# Fitting a minibinder to a cyanobacterial HTH protein

An isoleucine lies amid a largely helical patch of the target, an HTH cro/C1-type domain-containing protein from Cyanophyceae. Both helices of a 63-residue minibinder rest against it.

Target sequence: MVTSTDVRVIPLRDVLRAVMEEYAIRASELSAKSGVPESSISKFLSGSSDLRTTDVDAIRTALPDEARMHLLQLLGHCGSVPVDENARLLLVLSGIREYAQMCSTAQFQEVLGAIIEGRAKALEHA

Starting binder: SKEKERQLRIFNRRRNRYRRIVERSVKRAKREGKSDKIIQEKEDFLEILEEFKKMFEDFVANN

Here is the predicted structure of the unmutated complex.
């Protein structure tokens, strides 16, 4: 059993805020592009409410390419995210499609295979 | 093309290998009485492997 030590959980809210600050992205800009109400984004960032998974995906898609890739990098480096690990994996997978444009078929096979291997090995030992 | 077909076979072979590894891990976890949460994470990954298959198949079909 994993002990109840307080694992540093980096909330998606904090990751998104960090990306918005780094790339000077305003909540109004994300609202306009994603279709998610600005009040919902603001409440999420302040911690007053959560976002639905569909709203998270809409916001991710609305981010400029550079910011979206940075978000994915931060999510990949987090030890824990308040979203379950499978939800985090699905977010990473949704972003990998953009990297595929730069890959040969053999390269993309190697990338996806490595991700599968890494997750499977982690789960094998849990 | 023949190269695309080859890479699809390689990918599916690798995916199936790790599917079996995690399936055995699920059986072991149930036998050992691991928590429902731990078992569910493994079972959810088995479902996600289908998303990996779809992603690569779509890539092959479109590239």
């Amino acid at each position: 059993m994993v002990t109840s030590t307080d694992v540093r959980v980096i909330p998606l809210r904090d990751v998104l805020r960090a990306v918005m600050e780094e790339y000077a992205i305003r909540a109004s800009e994300l609202s306009a592009k994603s279709g998610v109400p600005e009040s919902s984004i603001s409440k999420f960032l302040s911690g007053s409410s959560d976002l639905r998974t569909t709203d998270v995906d809409a916001i991710r898609t609305a981010l400029p390419d550079e910011a979206r890739m940075h978000l994915l990098q931060l999510l990949g480096h987090c030890g824990s995210v308040p979203v379950d690990e499978n939800a985090r994996l699905l977010l990473v997978l949704s972003g990998i499609r953009e990297y595929a444009q730069m890959c040969s078929t053999a390269q993309f096979q190697e990338v996806l295979g490595a991700i599968i291997e890494g997750r499977a090995k982690a789960l094998e030992h849990a | 093309s023949k190269e695309k077909e080859r890479q699809l076979r390689i990918f599916n072979r690798r995916r199936n290998r790790y599917r079996r590894i995690v399936e055995r891990s699920v059986k072991r976890a149930k036998r050992e009485g691991k928590s429902d949460k731990i078992i569910q994470e493994k079972e959810d990954f088995l479902e996600i492997l289908e998303e990996f298959k779809k992603m690569f198949e779509d890539f092959v079909a479109n590239n």

That isoleucine is Ile116. Every target residue named here is numbered 84 or higher, and lower numbers belong to the binder. All structures and outcomes are computed predictions, untested by experiment. Each candidate is built from, and compared with, the working design, meaning the best one so far.

## Q7N

Gln7, on the binder's first helix, touches target Thr105 and Ala106 and hydrogen-bonds to Gln109. Will asparagine let the binder engage more strongly?

No, less strongly, the prediction says. Asn7 keeps the packing but loses the hydrogen bond, probably because it is one carbon shorter. Gln7 stays.

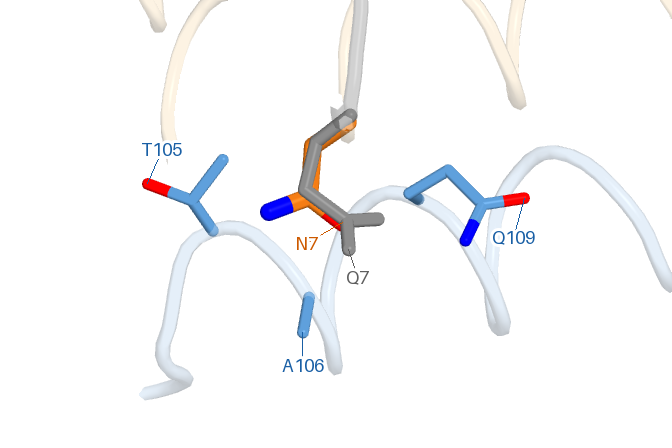
Q7N beside target Thr105, Ala106 and Gln109, with the old binder overlaid on the new pose, the old side chain gray, the new one orange and target residues blue. The close-ups each come from a single predicted structure, whose polar contacts are dashed; only those that persist from model to model count as bonds in the text.

## I48E

Ile48, on the binder's second helix, rests against target Asn86 and Leu90. Is glutamate an improvement?

No, it is a predicted step backward, and Ile48 remains. Glu48 forms a salt bridge with Arg119 but gives up the original packing, which the charge pair apparently cannot replace.

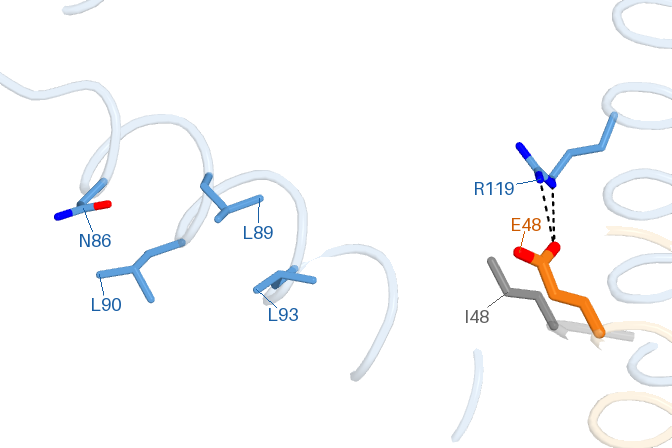
I48E with target Asn86, Leu90 and Arg119.

## R28A

Binder Arg28, in the first helix, only grazes target Glu124. How would alanine change engagement?

Predicted engagement is essentially unchanged, and the mutation is not adopted. Ala28 makes no lasting contact, suggesting that the arginine contributes little at this stage.

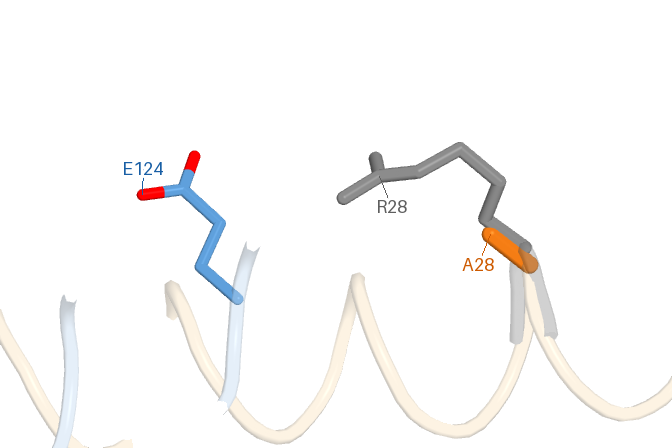
R28A near target Glu124.

## F52I

Phe52, in the binder's second helix, meets target Leu89, Leu93, Leu112, Ile115 and Ile116. Will the smaller isoleucine give stronger engagement?

Yes, binding is predicted to be stronger, and F52I enters the working design. Ile52 touches just Leu93, Leu112 and Ile116. A compact hydrophobic side chain may settle here more comfortably than a ring, despite reaching fewer neighbors.

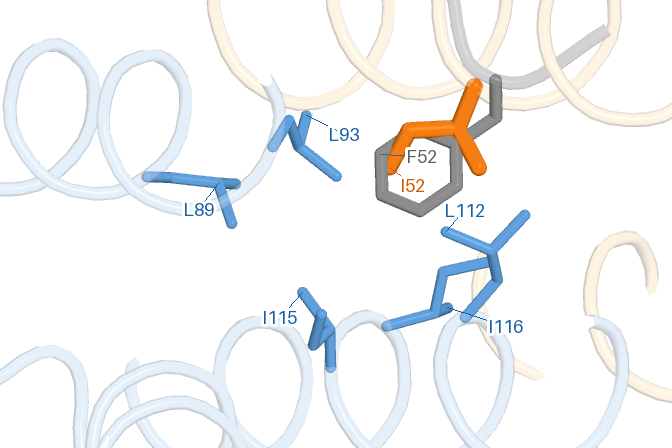
F52I among target Leu89, Leu93, Leu112, Ile115 and Ile116.

## Y18D and D44E

The binder's first-helix Tyr18 lies against target Ile116, Glu117 and Ala120, while second-helix Asp44 brushes Asn86. Is this pair of mutations an improvement?

Yes, a predicted improvement, and both carry forward. Asp18 keeps the tyrosine's partners. Glu44 hydrogen-bonds to Asn86 and packs against it, despite nearing the like-charged Asp84. Its extra reach may help, but neither mutation is tested alone.

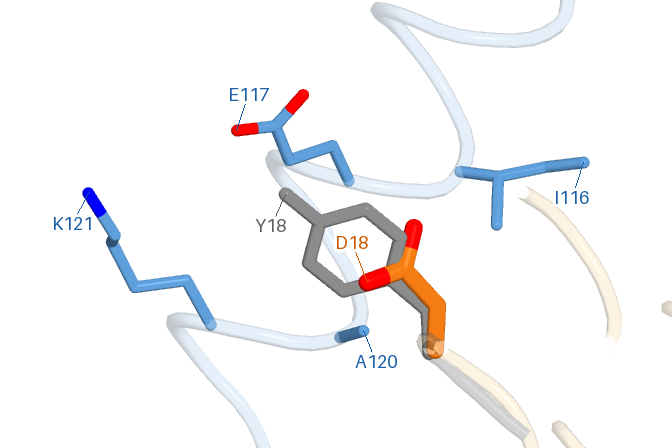
Y18D with target Ile116, Glu117, Ala120 and Lys121.

## F11L and I48F

Binder Phe11, in the first helix, contacts target Leu112 and Ile116, and Ile48 now covers Asn86, Leu89 and Leu90. How would these mutations change engagement?

They greatly weaken predicted engagement and are dropped. Leu11 trades Ile116 for Gln109, Phe48 leaves its patch for Ile115, and the binder's hydrogen bonds to Asn86 disappear. Either mutation could be responsible, but staying hydrophobic is evidently not enough.

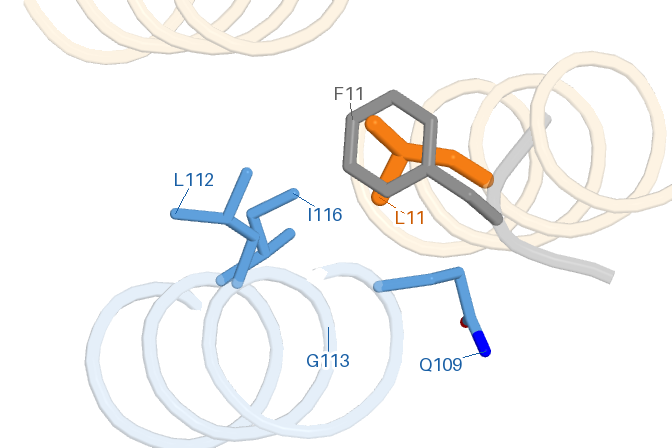
F11L with target Gln109, Leu112 and Ile116.

## I48M

Will methionine in place of binder Ile48, against target Asn86, Leu89 and Leu90, let the binder engage more strongly?

No, far less strongly in the prediction, so isoleucine stays. The binder cannot be placed reliably, leaving no new contacts to inspect. Together with the glutamate and phenylalanine candidates, this suggests that the patch prefers isoleucine's short, branched shape.

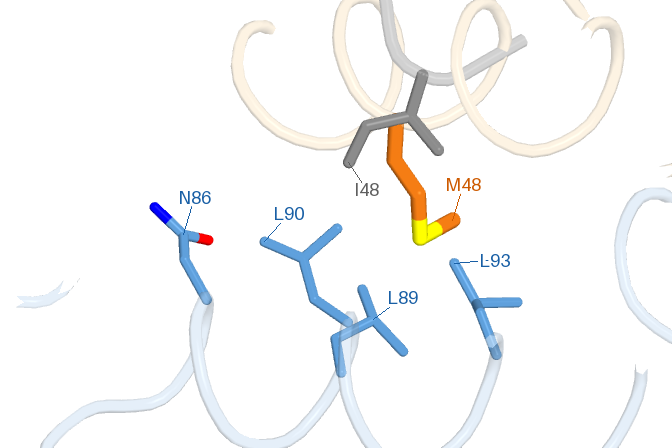
I48M with target Asn86, Leu89, Leu90 and Leu93.

## K4S and I52S

Lys4, early in the binder's first helix, skims target Thr105, while Ile52 sits against Leu93, Leu112 and Ile116. Is serine at both positions an improvement?

No, it is a large predicted step backward, and neither is kept. No dependable arrangement emerges. The likelier cause is I52S, which puts a small polar group against a hydrophobic surface, though K4S may contribute.

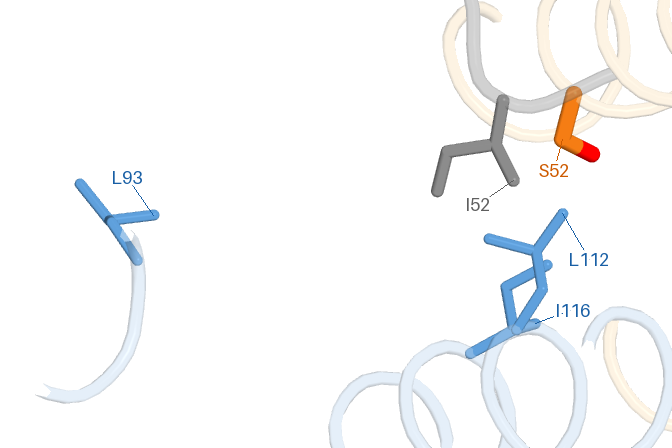
I52S facing target Leu93, Leu112 and Ile116.

## F56N

Phe56, in the binder's second helix, nestles among target Thr105, Phe108, Gln109 and Leu112. How would asparagine change engagement?

It sharply weakens modelled engagement, so Phe56 remains. Asn56 touches only Gln109, forming a hydrogen bond, while binder Gln7 and Ile10 lose their hold on that residue. The ring probably both covers nonpolar surface and supports neighboring contacts.

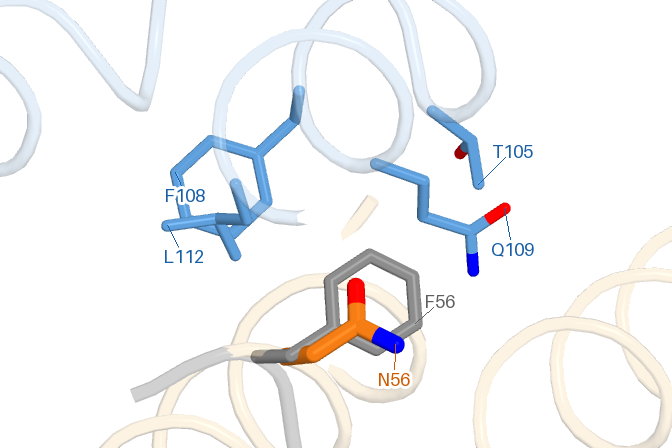
F56N with target Thr105, Phe108, Gln109 and Leu112.

## Q7H, D18Q, E41M and F45Y

Binder Gln7 meets target Thr105, Ala106 and Gln109, and Asp18 meets Ile116, Glu117 and Ala120. In the second helix, Glu41 pairs with target Arg119 and contacts Asn86 and Leu123, while Phe45 touches Leu89, Ile116, Arg119, Ala120 and Leu123. Does changing all four improve the working design?

No, the computed setback is large, and all are discarded. His7 and Gln18 keep their partners, but Met41 loses the salt bridge. Tyr45 exchanges packing against Leu89 and Ile116 for a hydrogen bond to the Ile116 backbone. This points toward the second-helix mutations without isolating either.

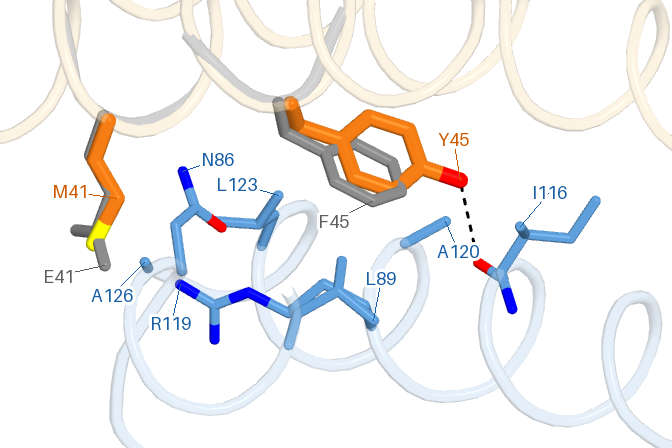
F45Y and E41M with target Asn86, Leu89, Ile116, Arg119 and Leu123.

## Q7T, D18H, E41Q and I52W

Binder Gln7 bonds to target Gln109, Glu41 pairs with Arg119, and Asp18 and Ile52 both touch Ile116. Will these four replacements bring stronger engagement?

No, predicted engagement is much weaker, and none survives. The modelled complex is too uncertain to interpret. Tryptophan may crowd a position where isoleucine already outperforms phenylalanine, but the other mutations could also matter.

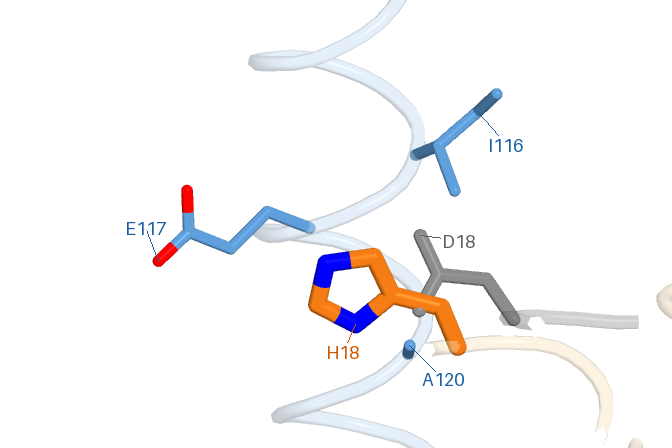
D18H with target Ile116, Glu117 and Ala120.

## R28E and K42R

Binder Arg28 now hydrogen-bonds to the target backbone at Glu124, and second-helix Lys42 does so at Leu123 and Ala126. How would this pair of mutations alter engagement?

It weakens predicted engagement severely and is set aside. No trustworthy placement results. Glutamate cannot donate arginine's hydrogen bond and may be repelled by Glu124, while Arg42 may fit poorly. These possibilities cannot be separated.

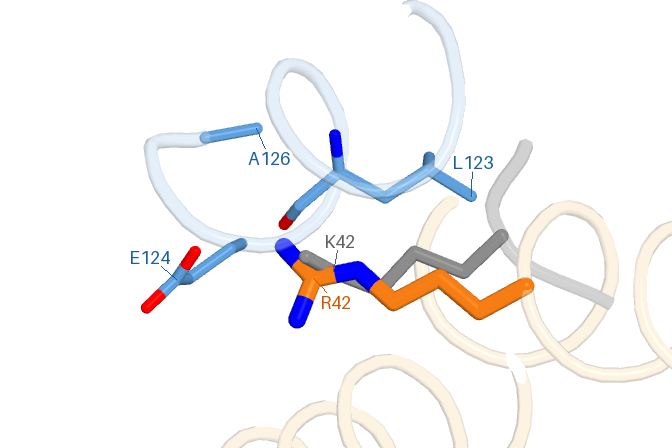
K42R near target Leu123, Glu124 and Ala126.

## F59H

Phe59, late in the binder's second helix, touches target Ala100, Ser104, Thr105 and Phe108. Will histidine let the binder engage more strongly?

No, about as strongly by prediction, so the working design is unchanged. His59 keeps most of the packing and hydrogen-bonds to the backbone of Ala100 and Cys103. Elsewhere, binder Glu51 gains a salt bridge with Arg97, while Met55 loses Phe108 and Leu112. Gains and losses may cancel.

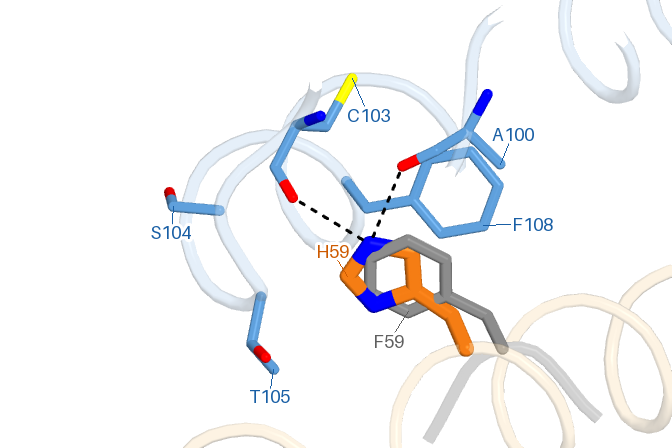
F59H with target Ala100, Cys103, Thr105 and Phe108.

## R15Y, R19K, S25A and F59H

In the binder's first helix, Arg15 touches target Ile116, Arg19 has no stable partner, and Ser25 bonds to the backbone of Leu123 and Glu124. Phe59 lies by Ala100 and Phe108. Is this combination an improvement?

Yes, a computed improvement, and all four carry forward. Tyr15 scarcely reaches Ile116, Lys19 remains unengaged, and Ala25 rests on Glu124. His59 again forms its backbone hydrogen bonds, and the Glu51 salt bridge reappears. Since F59H alone is neutral, the gain probably involves the other mutations, though their contacts do not explain it. Alanine's preference for helices is one possibility.

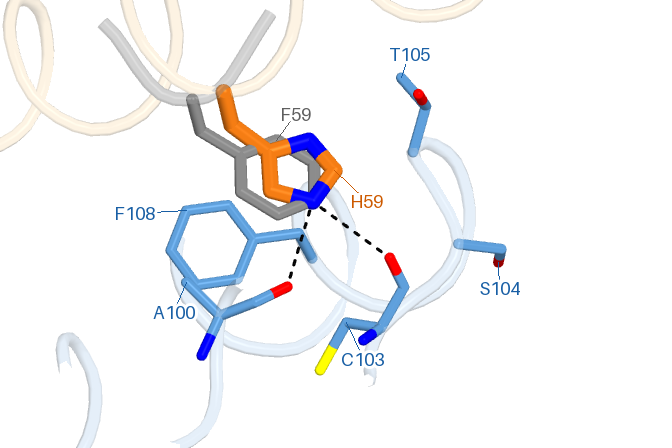
F59H beside target Ala100, Cys103, Ser104, Thr105 and Phe108.

## A25S and F56D

Binder Ala25 touches target Glu124, and Phe56 fits among Thr105, Phe108, Gln109 and Leu112. How would serine and aspartate change engagement?

They weaken it greatly in the prediction, and both are rejected. The binder has no reliable position. As with F56N, losing the ring is a plausible cause, here with a charge facing nonpolar residues, although A25S may share the blame.

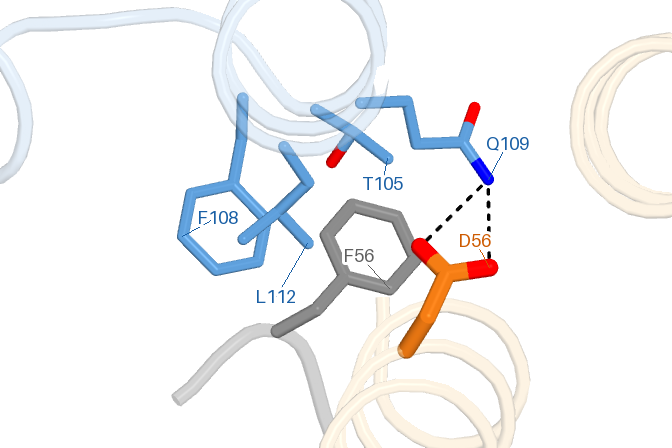
F56D with target Thr105, Phe108, Gln109 and Leu112.

## R14S

Arg14, in the binder's first helix, forms salt bridges with target Glu110 and Glu117, hydrogen-bonds to Gln109 and lies over Gly113. Will serine engage the target more strongly?

No, predicted binding is weaker, so arginine stays. Ser14 holds no steady contact, and binder Gln7 also loses its bond to Gln109. Short and uncharged, serine seems unable to serve this acidic stretch.

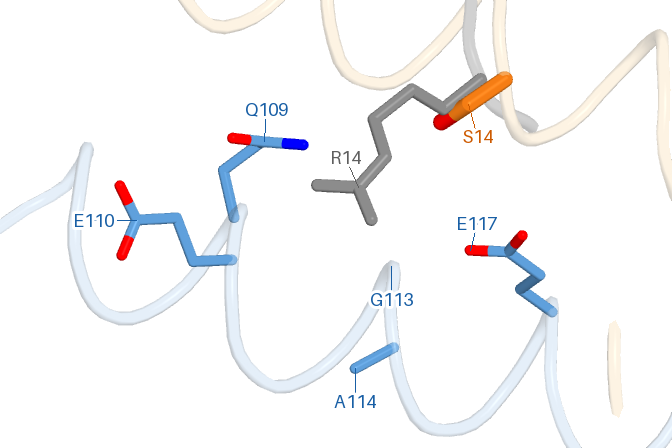
R14S with target Gln109, Glu110, Gly113 and Glu117.

## D18I and H59F

Binder Asp18 contacts target Ile116, Glu117 and Ala120, while His59 bonds to the backbone of Ala100 and Cys103. Is making both hydrophobic an improvement?

No, it is a modelled step backward, and neither mutation is retained. Ile18 keeps the same neighbors, Phe59 cannot make the hydrogen bonds, and binder Glu51 loses its salt bridge. The earlier tie between phenylalanine and histidine casts suspicion on D18I, but the surrounding sequence has since changed.

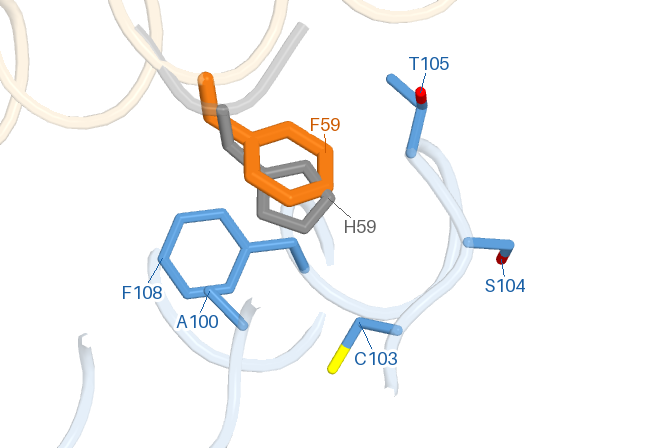
H59F with target Ala100, Cys103, Ser104 and Phe108.

## E51I

Glu51, in the binder's second helix, forms a salt bridge with target Arg97. How would isoleucine change engagement?

It strengthens predicted engagement and joins the working design. Ile51 only brushes Leu90 and Arg97, so the contacts offer little explanation. An exposed salt bridge is often worth little because water competes for both charges, and a nonpolar residue may better suit the edge of the leucine patch.

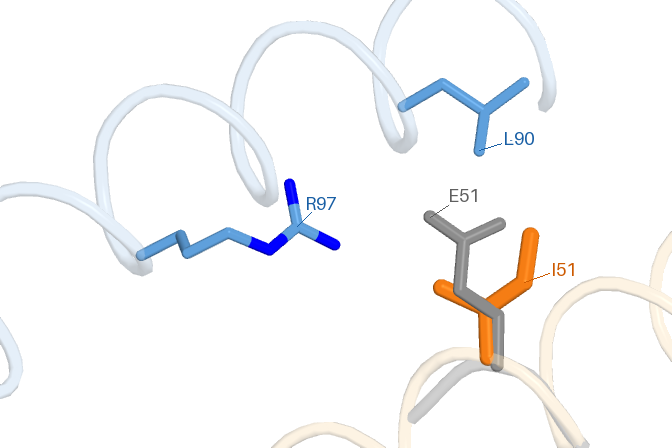
E51I near target Leu90 and Arg97.

## R14K

Binder Arg14 still reaches target Gln109, Glu110, Gly113 and Glu117. Will lysine let the binder engage more strongly?

No, about as strongly in the prediction, and Arg14 is retained. Lys14 preserves the Gln109 hydrogen bond and Glu110 salt bridge while losing Gly113 and Glu117. Set beside R14S, this suggests that a long, positive side chain supplies most of what is needed.

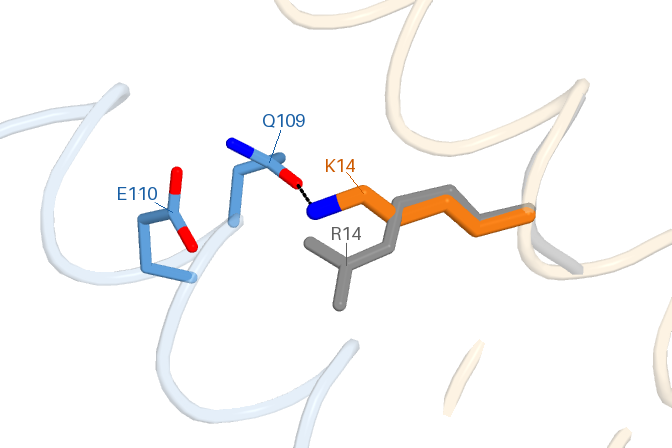
R14K with target Gln109 and Glu110, the old binder overlaid on the new pose.

## The final design and what the target wants

The best design carries R15Y, Y18D, R19K, S25A, D44E, E51I, F52I and F59H. It is predicted to bind far better than the starting binder, with a confidently modelled interface.

Final binder: SKEKERQLRIFNRRYNRDKRIVERAVKRAKREGKSDKIIQEKEEFLEILEIIKKMFEDHVANN

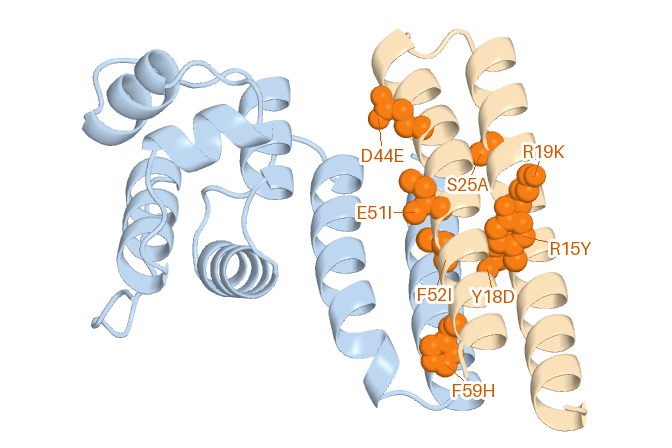
The whole final complex, with the target pale blue, the binder pale orange and side chains that differ from the start as orange spheres.

The predictions favor a carefully shaped hydrophobic face on the binder's second helix. Isoleucine suits position 48, against target Leu89 and Leu90, and position 52, against Leu93, Leu112 and Ile116. Phenylalanine suits position 56, beside target Phe108. Keeping binder Phe11 and Phe45 also looks favorable, though that evidence comes from combined mutations. Position 59 accepts histidine or phenylalanine.

Around this core, they favor polar side chains with enough reach: glutamine over asparagine at binder position 7 for target Gln109, and arginine or lysine at 14 for Gln109 and Glu110. Binder Asp18, Glu41, Lys42 and Glu44 belong to the best design, but their individual contributions remain unresolved.

The predictions disfavor small polar or charged residues in the core, and larger replacements for its isoleucines. They also caution against valuing a salt bridge for its own sake, since isoleucine outperforms a salt-bridging glutamate at both binder positions 48 and 51.